Substitutions in a 91-residue minibinder against the Oar protein from Rhodanobacteraceae

The target is the Oar protein from Rhodanobacteraceae; the chain used here may be one domain of it.

Target sequence: MAGSTAAHAQATAGSIFGKAPVGATVSAHNTTGAQRHVSVDAKGRYTIGALPVGIYTVELELDGHVVSQKNGVQIIVGRGFKLDFDCANDQCKGPSNG

Starting binder sequence: SVADLFFVSFIPDEDLSPADNDRRNDRLQREVFARRFPGNRRATRRLFDIFLRMNRALEAAAKSGDEAELRRIVEKYIALLRAAFDKYDAQ

Co-folded model of the target and the binder:
Amino acid sequence: MAGSTAAHAQATAGSIFGKAPVGATVSAHNTTGAQRHVSVDAKGRYTIGALPVGIYTVELELDGHVVSQKNGVQIIVGRGFKLDFDCANDQCKGPSNG
Amino acid sequence: SVADLFFVSFIPDEDLSPADNDRRNDRLQREVFARRFPGNRRATRRLFDIFLRMNRALEAAAKSGDEAELRRIVEKYIALLRAAFDKYDAQ
Repeated sequence: MAGSTAAHAQATAGSIFGKAPVGATVSAHNTTGAQRHVSVDAKGRYTIGALPVGIYTVELELDGHVVSQKNGVQIIVGRGFKLDFDCANDQCKGPSNG
Repeated sequence: SVADLFFVSFIPDEDLSPADNDRRNDRLQREVFARRFPGNRRATRRLFDIFLRMNRALEAAAKSGDEAELRRIVEKYIALLRAAFDKYDAQ
């Protein structure tokens, strides 16, 4: 049985990725309602993949509260948007494309 | 979907600059086209040209913030890719 579904290139796939505090959730939603979220891994990294083309608001959530966000994140085919959330001493700087 | 047959899954490497990630993804995309039509460099060049033109159009349209235009552009270029695939499959 050929497993062609596992070999498919993803349609219109873009991603958002970067660094964020361990234990946080990073979510992305666009203006037409598409939404995805991921947990930050043990190394402080995250990737939200397979995003349809669109313009997204990305939010960092800690302990059930949004503590940082970035509007206007533009996702196109085959490109990733790097977005780092830097939180120290329970405070978050505005996220950086860095 | 049909678009799933054309584009590589983008898996970013956070140790690379954004430009280097983009170049790596473009190289992988060209390799997918080359493997689809082995030994047919004309097909590979045509398919990759369509892909690059789509990305240029998407980058330009993204500046306007018009999400519907972004989707329209993707639909247009997927149709062009499908037509090119059909052409080279018939050879």

All structures and outcomes below are computed, not measured: they come from a model's judgement of the interface, and whether any of these designs binds in reality is unknown.

The first variant carries L58Q/V74D. In the starting design, the binder's L58 on helix 2 lies against the target's I76 and V77, and V74 on helix 3 lies against the target's V53. With both substitutions, the variant is predicted to bind better than the starting design and becomes the best design so far. Q58 keeps I76 and V77, adds V53, and hydrogen-bonds to T12 and to the backbone of V77, while D74 hydrogen-bonds to T12 and its backbone. A likely reason is that polar side chains satisfy polar groups of the target that leucine and valine cannot, though the pair does not show which substitution matters more.

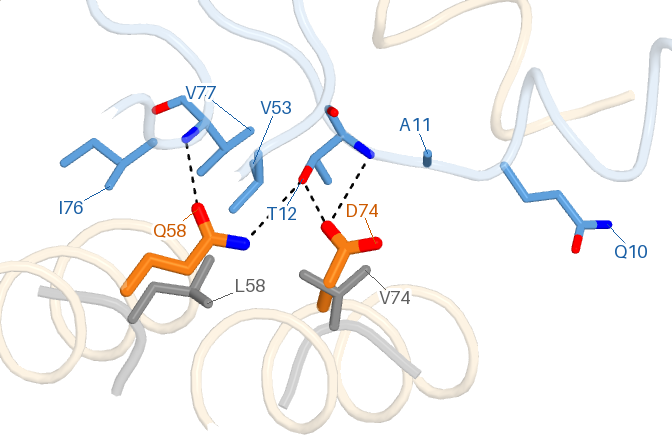
Close-up of L58Q/V74D with the old side chains in gray, the new ones in orange and the target's residues in blue, including T12, V53, I76 and V77. These views use one predicted model apiece and draw its polar contacts as dashes; the text follows the consensus of the predictions, so the two can differ.

The next variant adds E59R/L70Y to that design. E59 on helix 2 touches the target's I76, and L70 on helix 3 fits among V53, G54 and I55. The variant is predicted to bind worse, so neither substitution is kept. R59 still touches I76 but now sits close to the target's R79, and Y70 gives up V53 while gaining I76. Repulsion between the two arginines may contribute; the separate effect of L70Y cannot be read from this pair.

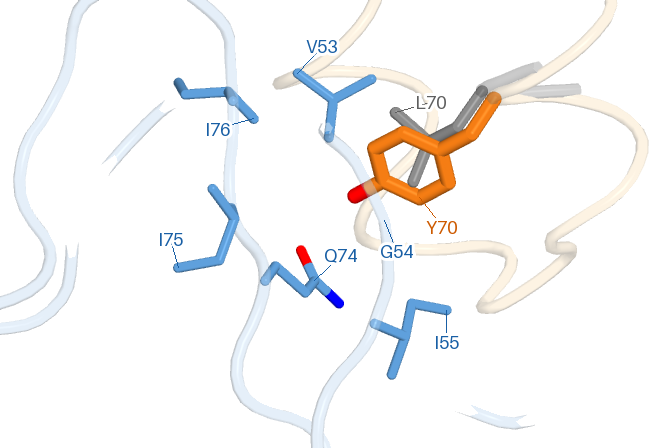
Close-up of L70Y, with the target's V53, G54, I55 and I76 among the residues drawn.

Another variant changes position 58 alone, with Q58A. Q58 here holds the contacts with V53, I76 and V77 and the hydrogen bonds to T12 and the V77 backbone. Predicted affinity decreases, and Q58 stays. A58 touches only I76 on the target, and the whole pose shifts, with F7 and F10 of the binder picking up small new contacts. The short, nonpolar alanine probably costs both the hydrogen bonds and much of the contact surface, which suggests that Q58 is useful in its own right.

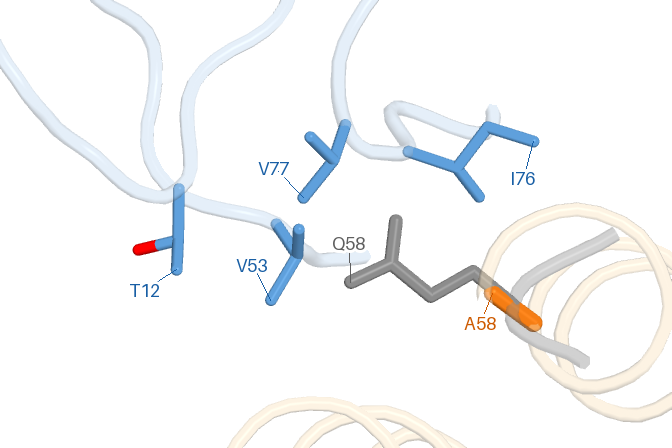
Close-up of Q58A, with the target's T12, V53, I76 and V77.

The following variant combines S9D/E14F, both in the binder's N-terminal loop. S9 hydrogen-bonds to the backbone of the target's A50, and E14 lies against F17 and R45, with a salt bridge to R45. Predicted affinity increases, and both substitutions are carried forward in the new best design so far. D9 has no lasting contact with the target. F14 keeps F17 and R45 and adds G18, while the neighboring F10 gains contacts with S15 and F17 and a hydrogen bond from its own backbone to S15. An aromatic ring plausibly suits the target's F17 better than a charged carboxylate does, even at the price of a salt bridge; S9D has not been tested separately.

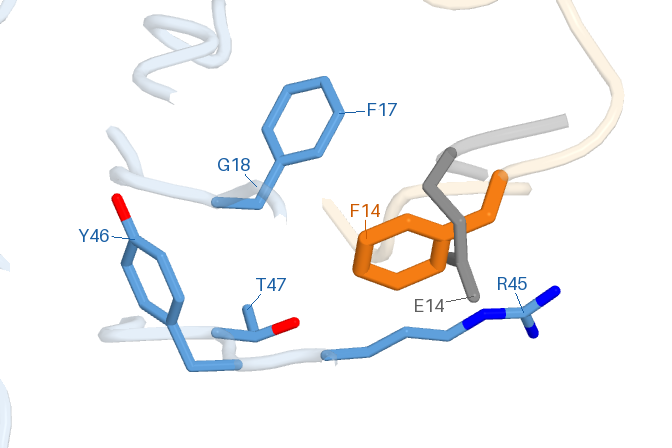
Close-up of E14F, with the target's F17, G18, R45, Y46 and T47.

A single substitution, D22N, comes next. D22 on helix 1 contacts the target's R79 and forms a salt bridge with it. The variant is predicted to bind about as well as the best design so far, which stays unchanged. N22 still rests against R79 but no longer has the charge for a salt bridge. That ionic pair therefore seems to add little to the prediction, perhaps because D26 of the starting binder also pairs with R79.

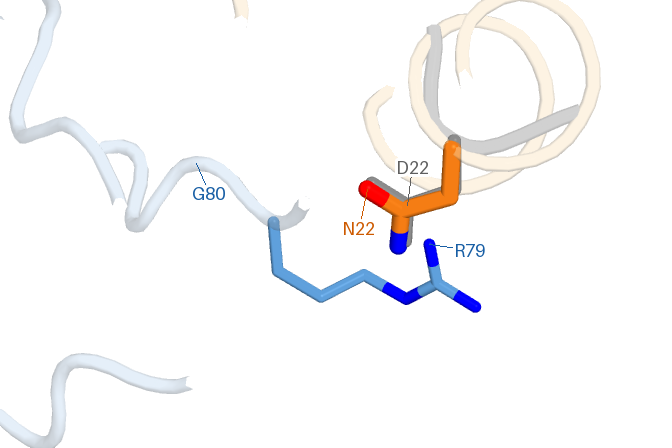
Close-up of D22N, with the target's R79 and G80.

F14E/D22W then returns position 14 to glutamate and places a large aromatic at position 22. Before the change, F14 covers F17, G18 and R45 of the target, and D22 pairs with R79. The variant is predicted to bind far worse and is dropped. E14 regains its salt bridge to R45 but loses F17 and G18, and F10 loses S15. W22 stays against R79, and its side chain hydrogen-bonds to the backbone of G80. The lost aromatic contact at position 14 is a reasonable suspect, but this pair alone cannot separate it from the tryptophan.

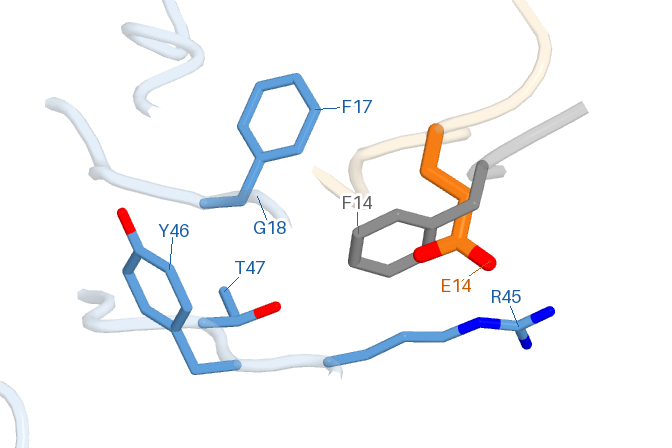
Close-up of F14E, with the target's F17, G18, R45, Y46 and T47.

Two positions on helix 3 change in E67F/R82N. E67 touches the target's I55 and hydrogen-bonds to T31 and to the backbone of I55, whereas R82 has only a faint contact with A7. The variant is predicted to bind worse, and the best design so far keeps E67 and R82. F67 retains I55 but neither hydrogen bond, and N82 now meets H8. Phenylalanine's side chain cannot replace glutamate's hydrogen bonds, which probably accounts for part of the loss, with the share due to R82N unknown.

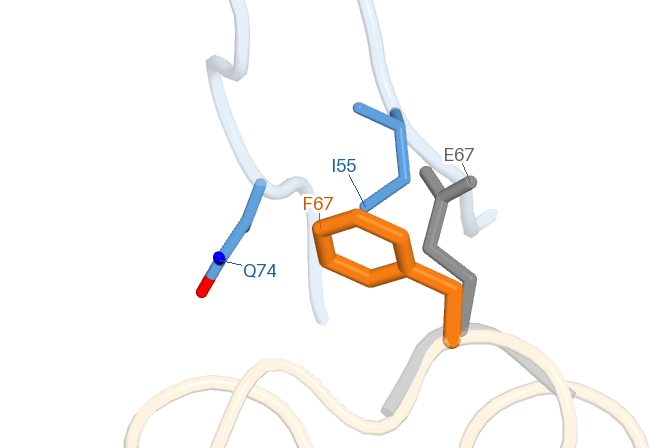
Close-up of E67F, with the old binder laid onto the new pose and the target's I55 and Q74 drawn.

In the next variant, N55Q lengthens one amide side chain on helix 2. N55 hydrogen-bonds to the backbone of the target's V77 and lies against R79. This variant is predicted to bind better, and Q55 enters the best design so far. Q55 keeps the V77 hydrogen bond, adds one to R79 and reaches I76. The same polar chemistry on a longer side chain probably lets it engage more of the target, and the gain comes despite small losses of contact at N25, F51 and E67.

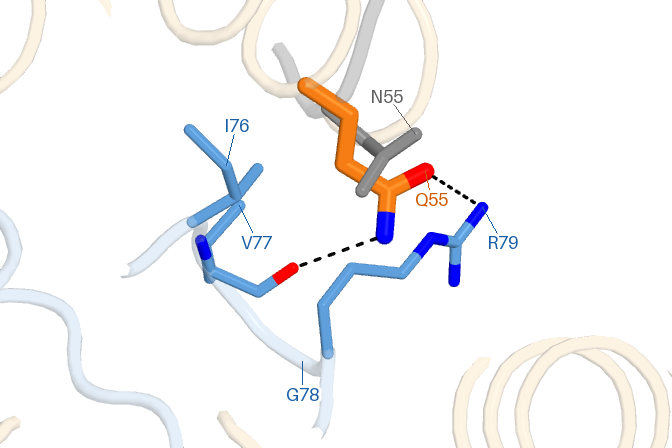
Close-up of N55Q, with the target's I76, V77, G78 and R79.

R71E reverses a charge on helix 3, where R71 only grazes the target's T32. Predicted affinity is essentially unchanged, so R71 remains. E71 has no lasting contact with the target. With so little contact before or after, the charge at this position appears to matter little.

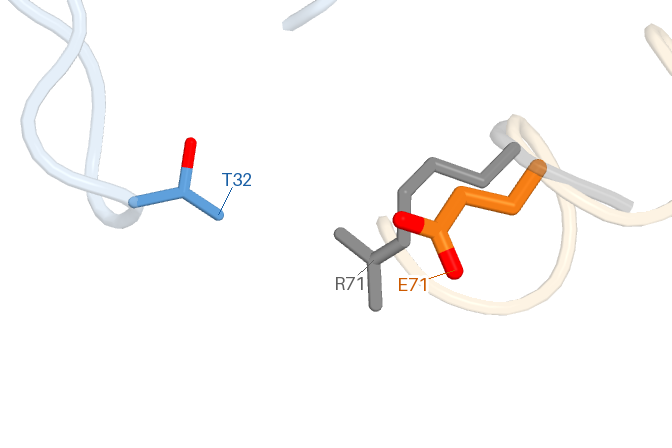
Close-up of R71E, with the target's T32.

V2E/L5Y alters the binder's first few residues. V2 has no stable contact with the target, and L5 makes only a slight one with Q10. The variant is predicted to bind no better and no worse, and the best design so far stands. E2 remains without a partner, and Y5 meets Q10 as lightly as leucine did. Neither the added charge nor the added ring finds much to interact with here.

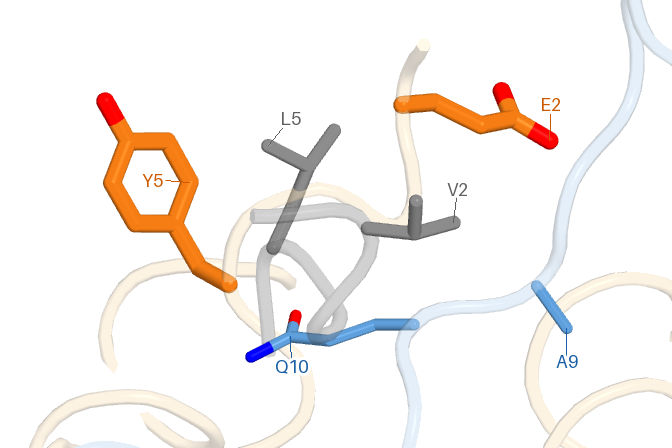
Close-up of V2E/L5Y, with the target's A9 and Q10.

D22N is also tried in the background that now contains Q55. D22 again contacts R79 of the target and forms a salt bridge with it. Once more the prediction hardly moves, and D22 is retained. N22 stays against R79, and its side chain hydrogen-bonds to the backbone of G80. That new bond may offset the lost ionic pair, although the earlier D22N variant held level without it.

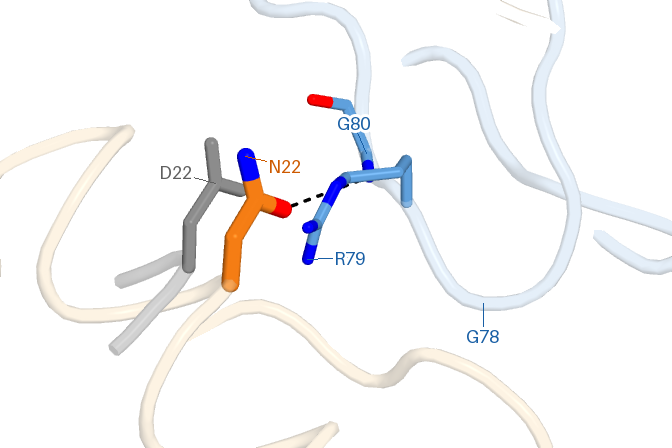
Close-up of D22N in the newer background, with the target's G78, R79 and G80.

A3G changes another N-terminal loop residue, one with no stable contact with the target. The variant is predicted to bind about equally well, and A3 stays. G3 is likewise free of the target. Elsewhere, the hydrogen bond from the backbone of the binder's A62 to Q74 disappears from the model without a visible penalty, and the contacts do not explain why.

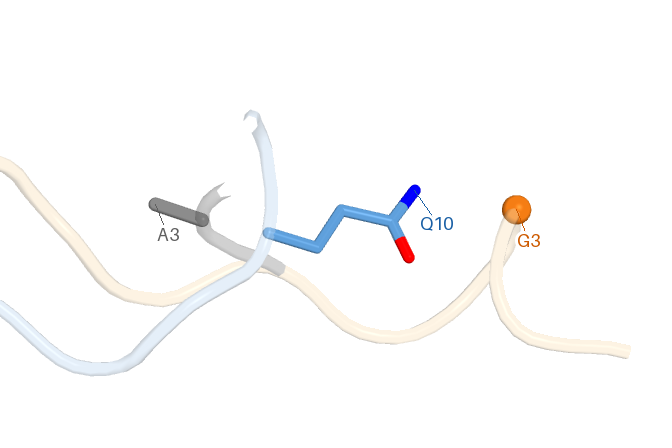
Close-up of A3G, with the old binder laid onto the new pose and the target's Q10 drawn.

D22E keeps the negative charge at position 22 but lengthens the side chain. D22 touches R79 and pairs with it ionically. Predicted affinity holds steady, so the best design so far does not change. E22 makes the same contact and the same salt bridge, which fits the unchanged result: the charge is preserved, and the extra length brings no new partner.

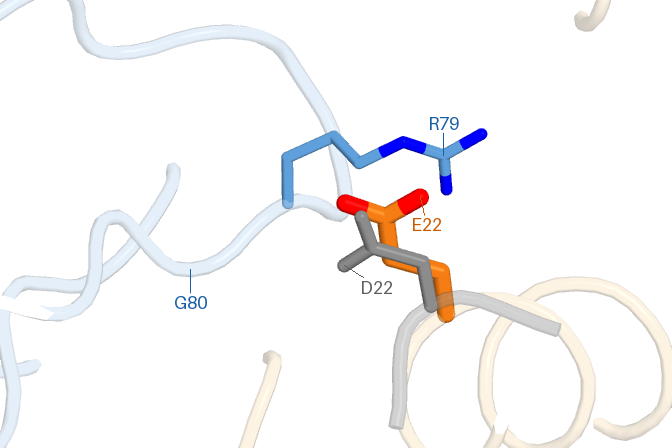
Close-up of D22E, with the target's R79 and G80.

Two neighboring contact positions on helix 2 change together in Q55N/Q58D. Q55 touches I76 and hydrogen-bonds to R79 and the backbone of V77; Q58 lies against V53, I76 and V77 and also hydrogen-bonds to the V77 backbone. The variant is predicted to bind worse, and both glutamines are kept. N55 retains only the V77 hydrogen bond, while D58 keeps that bond and I76 but loses V53. Shorter side chains probably cover less of the target, and the result agrees with the earlier gain from N55Q, though the cost of Q58D alone is not isolated.

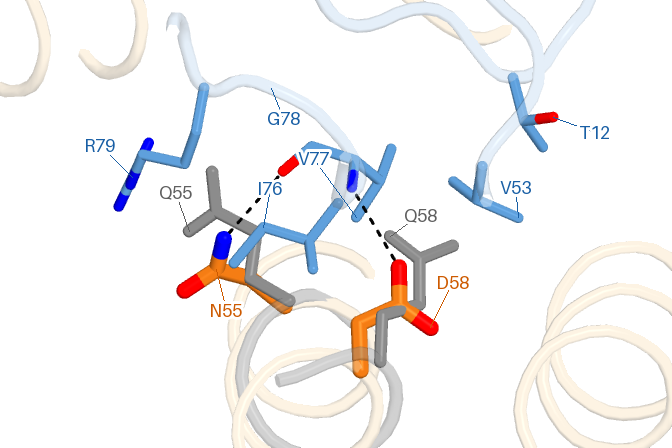
Close-up of Q55N/Q58D, with the target's T12, V53, I76, V77, G78 and R79.

F6N/G65S affects two loop residues at the edge of the interface. F6 makes a light contact with the target's Q10, and G65 a light one with I55. Together they leave the prediction about where it was, and neither is carried forward. N6 loses its contact, S65 keeps its slight one, and V2 of the binder moves against Q10. Such weak contacts probably contribute little, so a change of polarity there is tolerated.

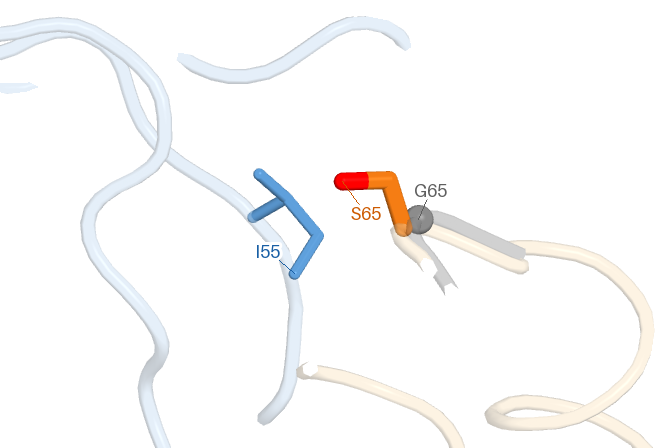
Close-up of G65S, with the target's I55.

D4S/F14E returns glutamate to position 14 again, this time without a change at position 22. D4 brushes the target's Q10, and F14 covers F17, G18 and R45. The variant is predicted to bind far worse, and F14 stays in the best design so far. S4 has no lasting contact; E14 forms its salt bridge with R45 but loses F17 and G18. Because F14E is shared by both variants with this large loss, the missing aromatic contact is the likeliest cause, although D4S is not excluded from a share.

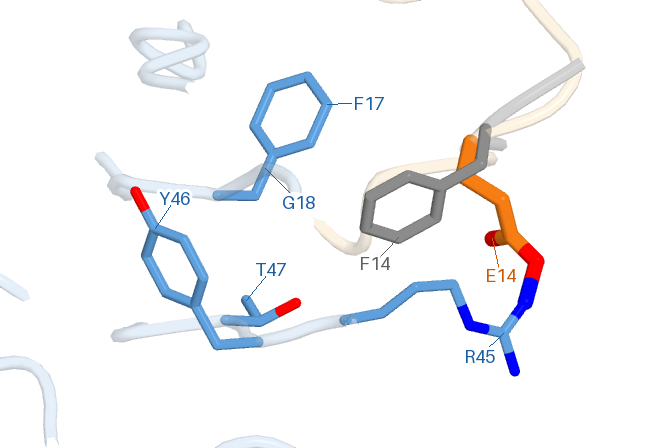
Close-up of F14E, with the target's F17, G18, R45, Y46 and T47.

D4G/F6L revisits the N-terminal loop. Both D4 and F6 have only slight contact with the target's Q10. The variant is predicted to bind about the same, and the original residues are kept. G4 and L6 both lose touch with the target, while V2 gains Q10 and M54 loses T12. The result suggests that neither the charge at position 4 nor the ring at position 6 is needed.

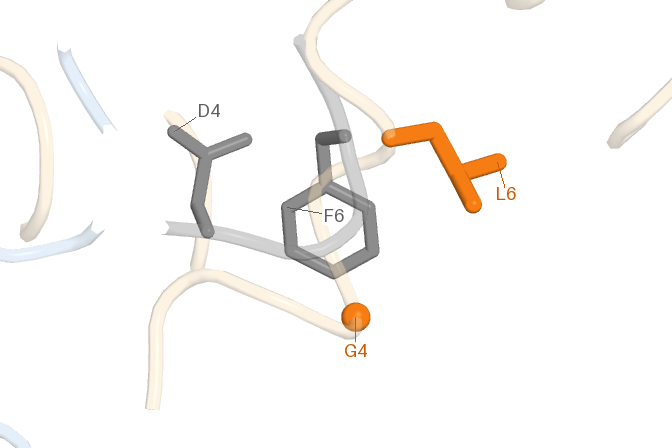
Close-up of D4G/F6L, with the old binder laid onto the new pose and no target residue close enough to be drawn.

F51Y/Q58F places a different aromatic at each of two helix 2 positions. F51 lies against the target's V77, and Q58 combines contacts to V53, I76 and V77 with its hydrogen bond to the V77 backbone. Predicted affinity decreases, and F51 and Q58 remain. Y51 keeps only a light touch on V77 and G78. F58 holds all three of its hydrophobic neighbors but not the hydrogen bond, which its side chain cannot make. That loss probably matters, with F51Y as a possible second contributor.

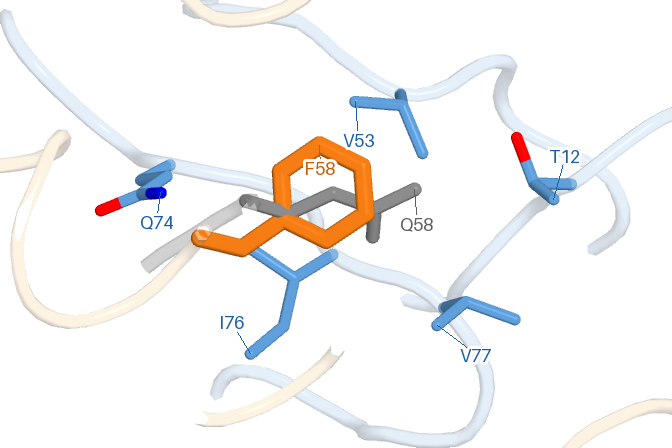
Close-up of Q58F, with the target's T12, V53, Q74, I76 and V77.

G65R puts a long, charged side chain where glycine only skims the target's I55. The variant is predicted to bind about as well as the best design so far, which is left as it was. R65 makes fuller contact with I55, yet the prediction does not improve. An arginine's charge gains nothing from a nonpolar isoleucine, which may be why the extra contact has no visible value.

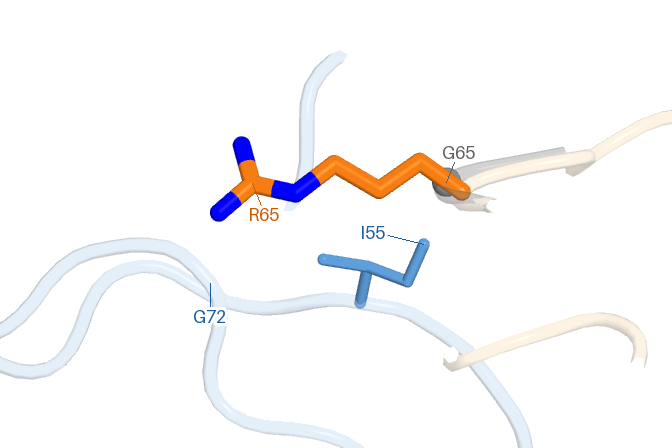
Close-up of G65R, with the target's I55 and G72.

The overall best design is therefore the one carrying L58Q/V74D, S9D/E14F and N55Q, and it is predicted to bind far better than the starting design.

Final binder sequence: SVADLFFVDFIPDFDLSPADNDRRNDRLQREVFARRFPGNRRATRRLFDIFLRMQRAQEAAAKSGDEAELRRIDEKYIALLRAAFDKYDAQ

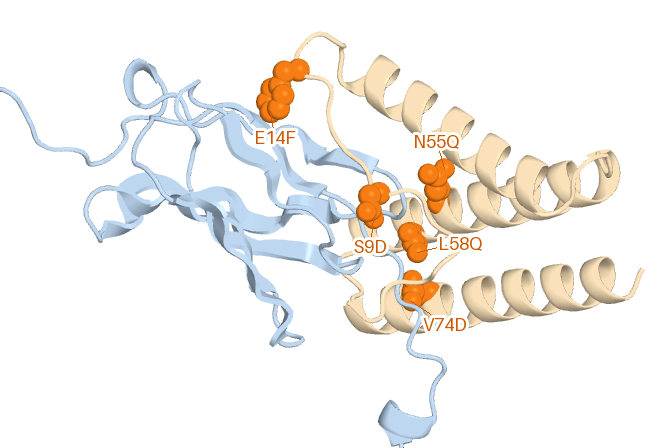
The whole final complex, with the target in pale blue, the binder in pale orange and the side chains that differ from the start as orange spheres.

Taken together, the predictions favor a binder that combines aromatic and nonpolar contacts with well-placed neutral polar groups. At position 14, they favor phenylalanine over glutamate against the target's F17, G18 and R45; a salt bridge to R45 does not compensate for losing the ring. At position 58, they favor glutamine, which touches V53, I76 and V77 while hydrogen-bonding to the V77 backbone. Alanine alone is predicted to be worse there, and aspartate and phenylalanine also appear in weaker variants, each alongside another substitution. At position 55, glutamine is favored over asparagine because it is modelled to reach both I76 and R79.

Other lessons are less certain. Aspartate at position 74 is modelled to bond with T12, but it arrived together with Q58. Glutamate at 67 and leucine at 70 look worth keeping, since variants that replace them are predicted to bind worse, yet each was changed with a partner. Near R79, a contact at position 22 tolerates aspartate, glutamate or asparagine, so a salt bridge from that position seems optional, while an added arginine at position 59 is best avoided on present evidence. Positions 2, 3, 5, 6, 65 and 71 tolerate the changes tried and offer little leverage, and position 4 appears similar. F7, F10 and M54 form much of the remaining nonpolar contact in the final model, but they were never substituted, so their importance is still an open question.